Q: What is the target?

A: It is a DUF4440 domain-containing protein from Halobacteria, possibly one domain of a longer chain. The binder is a 113-residue nanobody.

Q: The target's sequence is: MPSHATCRREIESLHAFFVDWYTGQATANAYDRVERALGADFEMVTPDGERREYAAVVDAIRNRYADREPGTFDIEIRNVETRYANDDCRLLRYEEWQETPDGTTGRVSTVLFEEDPDAPGDVVWRDLHETWLDGPDSDQA

The starting nanobody is: DVQLQASGGGSVQAGGSLRLSCVASQNISIFNPMGWYRQVPGSQRERVALIFQEMTLYAGSVEGRFTISRDNAKNSIYLQMNNLKPEDSAVYYCRALTKESYWGQGTQVTVSS

Modelled complex:
């Protein structure tokens, strides 16, 4: 059974990698972490309602290397909550908040993890659904 | 601090080719990305090509036509631009990224129809 703590660490770790990747602070071989983190049958729905499979997702991440200046992009994970778990998988909900020079945006995500001891965090991302939070925090919370 | 000198711009007819060069004032590790960006007046700078280690990335609009390369012995990167289009007209800047970005002064590329 993939634990809540294992899944939370994977969520946080992958998003720390995205900060390094998008700001050009990661090495090229760190990209293997993304390829190994996603299950072969991984699919997601983006916040804009687009369905993407494994190959499209890894390619999109690859193409965003260093597309932000260092120090101008950050991600915070909030409110990680287990919604269901069994012996093989865990379904979680969490928030992803991005800080950019243009302000703060947020999304809420539902993720299905499957246990995989060969994966970087002992779990693979099996399915992901993201939704824009309506009205990013304009009060600078 | 790193100084970058870009050169090789010029005027060319559509369908032509140019090769841009960028030389760094000191050795830049292959683990530090270097790349080419372009800017049309009134617009934001856009990434054209990037190279770090063995990985290369291209903007969709130039893929198949432009090739970035790196010569570490000369502290240089290059951009071979083939089958140029008027839409490729811009000032081209080279970039080296360590803990911070270093930018060259730019070289003008003008493609006439």

Where do they meet?

A: On the target's helices and loops around W21 to Y31 and R62 to P70. Numbering runs sequentially along each chain, without an antibody scheme. Every structure here, and every gain, loss or tie, is a computational estimate rather than a measurement.

The binder's P33, L50 and F52 gather around target Y65, and its framework R47 hydrogen-bonds to the backbone of target N63 and Y65. In CDR3, R95 bonds to the backbone of target A66 and forms a salt bridge with target E69. Each trial mutates the baseline, meaning the best design so far.

Q: Where does T56V/S101N stand relative to the starting baseline?

A: Behind it in predicted binding. Binder T56 makes a backbone hydrogen bond to target R62, and binder S101 bonds to target E69. Valine finds no lasting contact, and asparagine only grazes target P70. The nanobody shifts, gaining framework contacts through Y37, Q44 and R45, while its F52 leaves target Y65 and its Q53 leaves target A28. Neither mutation can be blamed alone, and neither is kept.

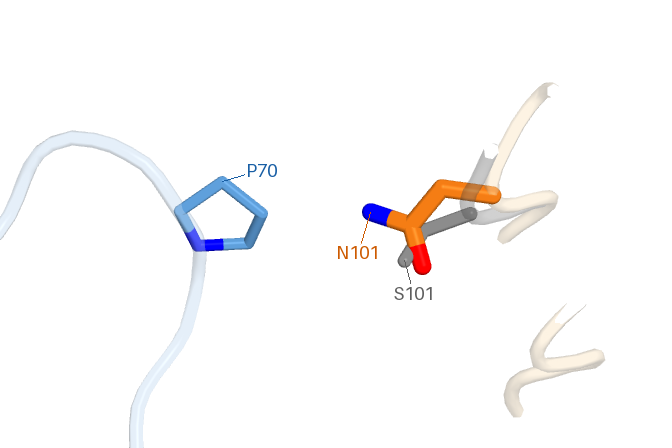
S101N near target P70, with the old binder laid onto the new pose, the old side chain gray, the new one orange and the target blue. Dashes in these pictures mark polar contacts in a single prediction; the text follows the consensus of the predictions, so the two can differ.

Q: Is F52Y a gain, a loss or neutral?

A: A predicted loss, so phenylalanine stays. This CDR2 ring rests against target A28 and Y65. Tyrosine keeps both and reaches target T27, and binder M55 picks up Y65, but binder Q53 loses its packing and hydrogen bond with A28. Making room for the hydroxyl may cost the neighbouring residue its grip.

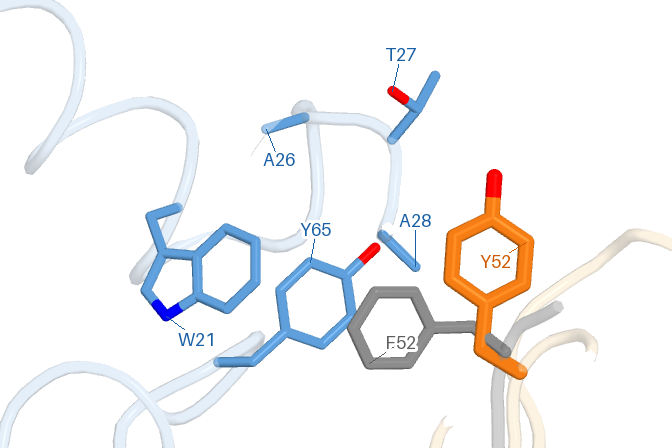
F52Y beside target T27, A28 and Y65.

Q: Would Q53N/S101P compromise the binder's hold?

A: Yes, severely, by prediction, and the pair is dropped. Binder Q53 and S101 bond to the target's A28 backbone and E69, respectively, whereas the variant cannot be placed reliably. Asparagine has a shorter reach, and proline removes a hydroxyl while constraining the backbone, so either could be responsible.

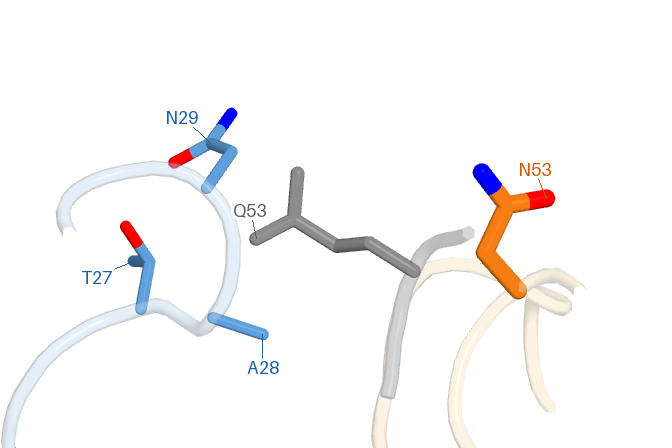
Q53N beside target T27, A28 and N29.

Q: Does binding survive M55F/S101K intact?

A: No, it is expected to weaken sharply, so the baseline stands. Binder M55, in CDR2, nestles against target W21, Y31 and R62. Lysine at binder position 101 might seem a natural partner for target E69, but no trustworthy arrangement emerges to support that. Both mutations add bulk, and their effects cannot be separated here.

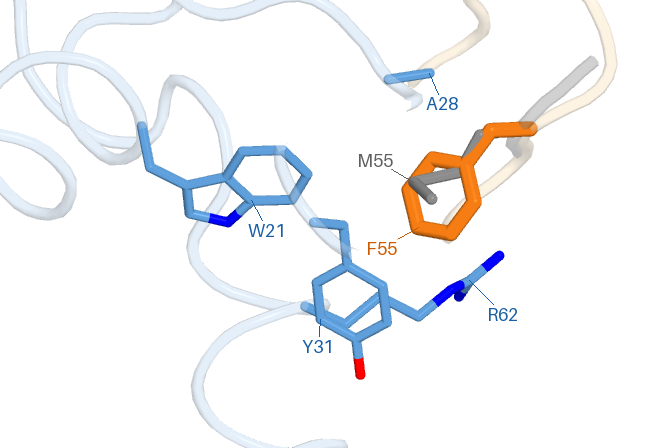
M55F, laid onto the earlier pose, among target W21, A28, Y31 and R62.

Q: Would M55W alone count as affinity-maturing?

A: No, it greatly erodes predicted affinity and is discarded. Methionine's packing against target W21, Y31 and R62 gives way to an uncertain placement. A flexible chain can probably thread between those large side chains where a rigid indole cannot.

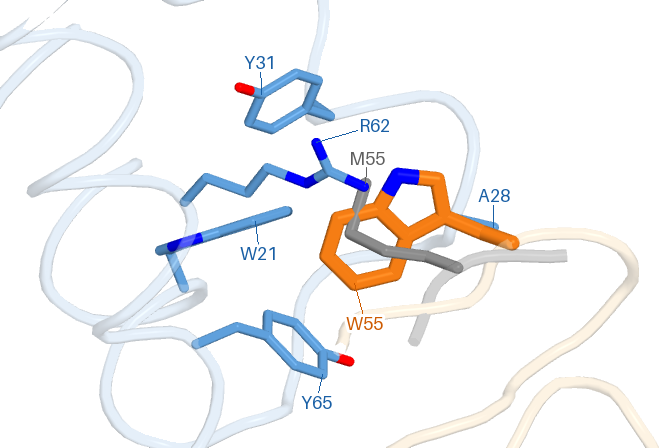
M55W among target W21, Y31, R62 and Y65.

Q: How does S101G compare with the baseline?

A: It falls far behind in modelled binding, so serine stays. Glycine has no hydroxyl to offer target E69, and the binder no longer docks convincingly. Losing that bond, loosening CDR3, or both could explain it.

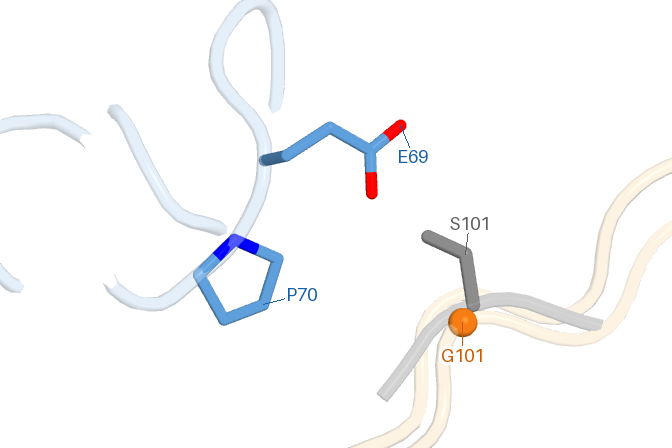
S101G, laid onto the earlier pose, near target E69 and P70.

Q: Which label fits L97P: gain, loss or neutral?

A: A large computed loss, and it is set aside. Binder L97, in CDR3, leans on target P70, while the proline variant has no dependable pose. Proline removes a backbone NH and restricts the chain, which may distort the stretch carrying binder R95 and T98.

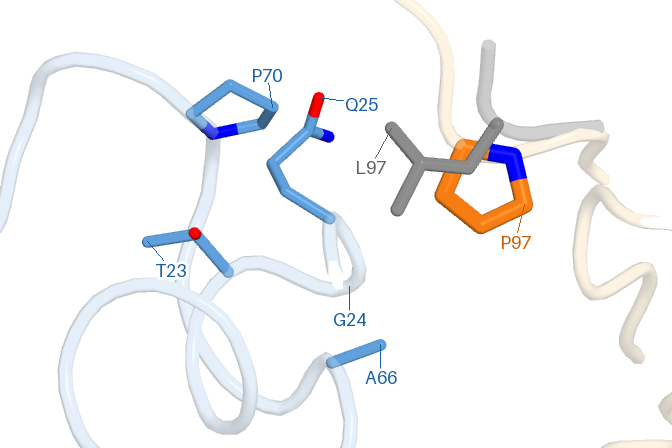
L97P, laid onto the earlier pose, near target G24, Q25, A66 and P70.

Q: Would L97V loosen the hold?

A: Unlikely; the hold is predicted to tighten, and this variant becomes the baseline. Valine touches target P70 just as leucine does, so the contacts do not explain the gain. Its shorter, beta-branched side chain may fit more easily or steady an extended backbone.

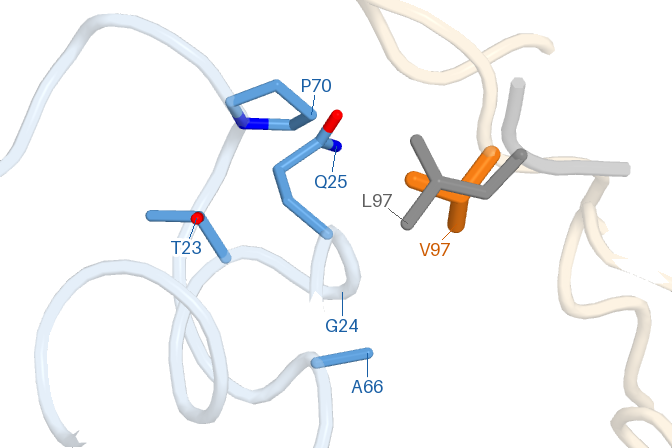
L97V near target G24, Q25, A66 and P70.

Q: Does binding come through V97L/S101F intact?

A: No, computed binding drops steeply, and the V97 baseline stays. Its contacts with target P70 and E69 are replaced by no clear binding mode. Restoring leucine makes this the starting design plus S101F, so the lost pose points to phenylalanine, plausibly a poor neighbour for the target's charged E69.

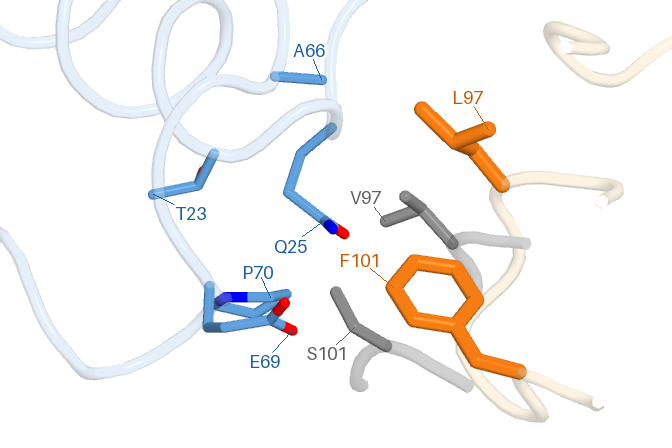
V97L/S101F near target Q25, A66, E69 and P70.

Q: Does L57F mature affinity?

A: No, expected affinity is much lower, and leucine is retained. In the baseline, this CDR2 residue lies against target R62. With phenylalanine the binder's position is unresolved. The broad ring may fit poorly where leucine can lie along the arginine.

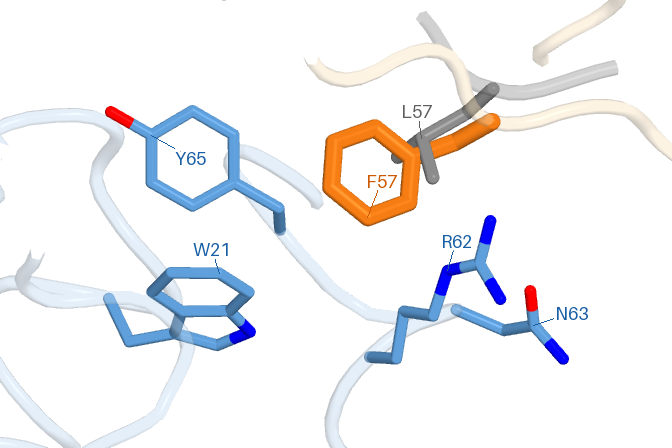
L57F beside target W21, R62, N63 and Y65.

Q: Where does F52L/M55E stand against the baseline?

A: Far behind, the prediction says, so neither is kept. Binder F52 and M55 share target W21 and A28, with F52 also touching Y65 and M55 touching R62. The variant yields no credible complex. Burying a charge near the target's tryptophan could be costly, though the leucine may contribute too.

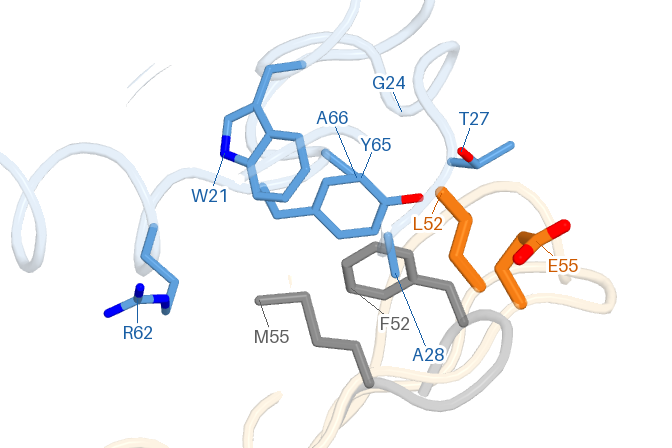
F52L/M55E among target W21, A28, R62 and Y65.

Q: Is F52G best called a gain, a loss or neutral?

A: About neutral for predicted binding, leaving the baseline unchanged. Glycine gives up the ring's contacts with target W21, A28 and Y65. The binder shifts, its Q53 and T56 losing their bonds, while its framework Y37, Q44 and R45 engage the target's A66 backbone, P101 and E69, respectively. These new contacts may offset the losses, suggesting that the ring is dispensable.

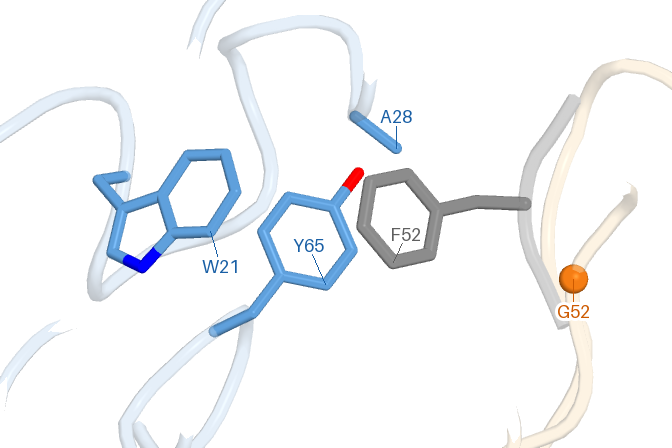
F52G beside target W21, A28 and Y65.

Q: Would V97I compromise the hold?

A: Probably not; the modelled hold stays about the same, and valine remains. Isoleucine trades valine's packing on target P70 for glancing contacts with T23, G24, Q25, A66 and P70, while binder L57 gains target Y65. Both residues are beta-branched, which may be what this position prefers.

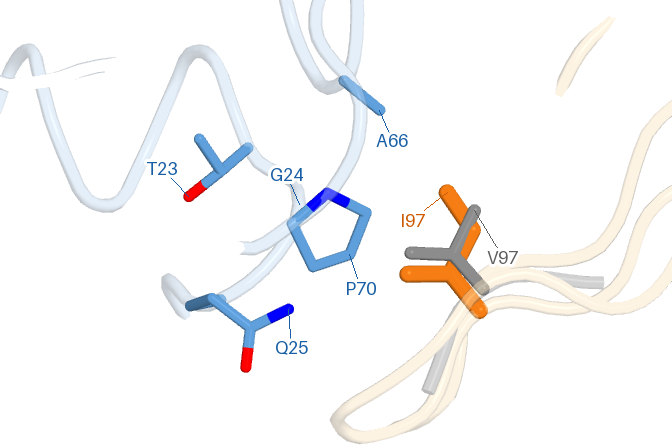
V97I near target T23, G24, Q25, A66 and P70.

Q: Does binding survive T98Y?

A: No, it is predicted to weaken greatly, and tyrosine is rejected. Binder T98, in CDR3, bonds through its backbone to target Q25, and the variant lacks a reliable placement. That backbone contact does not explain a side-chain effect, though a large ring might alter the loop's shape.

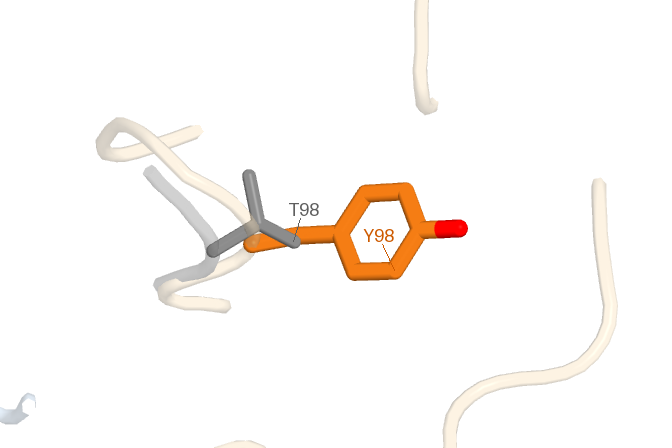
T98Y, with no target residue close enough to be drawn.

Q: Would T98A be an affinity-maturing mutation?

A: Yes, computed affinity improves, and A98 joins V97 in the baseline. Alanine keeps threonine's backbone bond to target Q25, so no new contact accounts for the gain. Taken with the tyrosine result, it suggests that a small side chain helps the loop present its backbone.

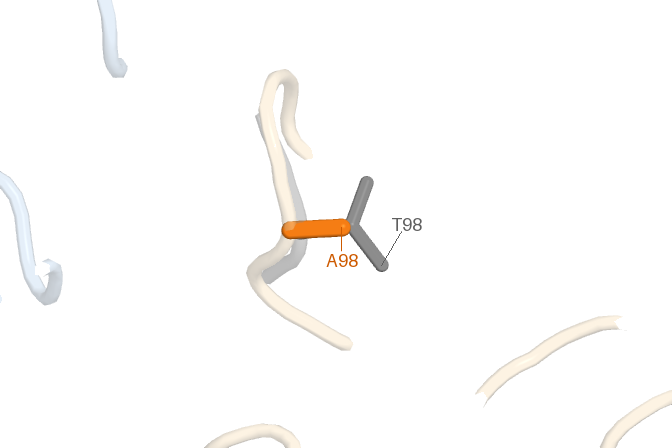
T98A, with no target residue near enough to appear.

Q: Where does F52A/Q53E stand relative to that baseline?

A: Ahead in predicted binding, and both mutations carry forward. Alanine keeps target Y65 but gives up the ring's contacts with W21 and A28. Glutamine at binder position 53 touches target T27 and A28 and bonds to the A28 backbone; glutamate instead rests on target N29 and bonds to its backbone.

Elsewhere, binder F31 gains target T27, binder P33 gains target A66, and binder M55 exchanges target Y31 for Y65, while binder T56 loses its bond to target R62. Removing the ring may let its neighbours settle in, and a carboxylate suits a backbone NH, but the credit belongs to the pair.

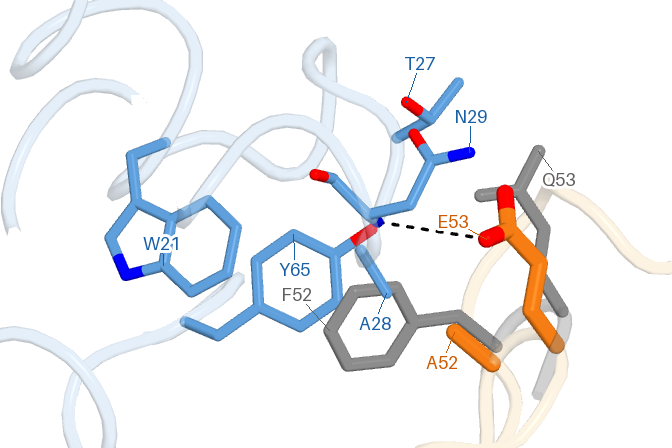
F52A/Q53E among target W21, T27, A28, N29 and Y65.

Q: Which design is best overall?

A: The one carrying F52A/Q53E/L97V/T98A. It is predicted to bind far better than the start, with a confidently modelled interface.

Its sequence is: DVQLQASGGGSVQAGGSLRLSCVASQNISIFNPMGWYRQVPGSQRERVALIAEEMTLYAGSVEGRFTISRDNAKNSIYLQMNNLKPEDSAVYYCRAVAKESYWGQGTQVTVSS

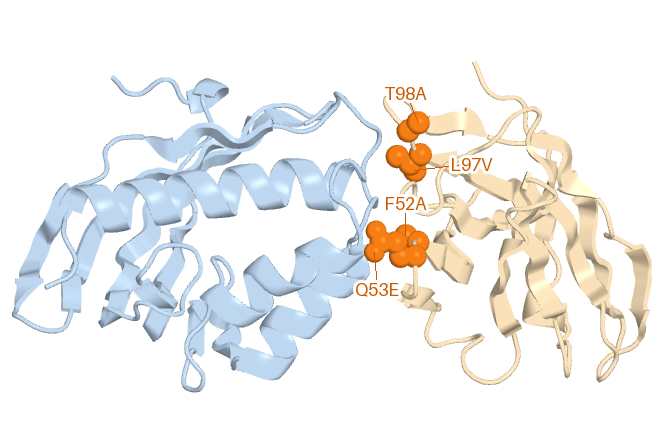
The whole final complex, with the target pale blue, the binder pale orange and the side chains of F52A/Q53E/L97V/T98A as orange spheres.

Q: What does this target want from a binder?

A: The predictions favor nonpolar side chains around target Y65, supplied by binder P33, L50, A52 and a flexible M55, with L57 against target R62 and N63. Polar contacts flank that patch: binder R47 and R95 bond to the target's backbone, and R95 and S101 engage target E69. The roles of binder P33, R47, L50 and R95 rest on modelled contacts alone, since no trial mutates them.

In the binder's CDR3, the predictions favor valine or isoleucine at 97, a small alanine at 98, whose backbone meets target Q25, and serine at 101. In CDR2, they favor alanine at 52 together with glutamate at 53, facing target N29. They argue against tyrosine at 52 or 98, tryptophan at 55, phenylalanine at 57 or 101, proline at 97 and glycine at 101. At the positions tried, they favor compact or flexible side chains over added aromatic bulk.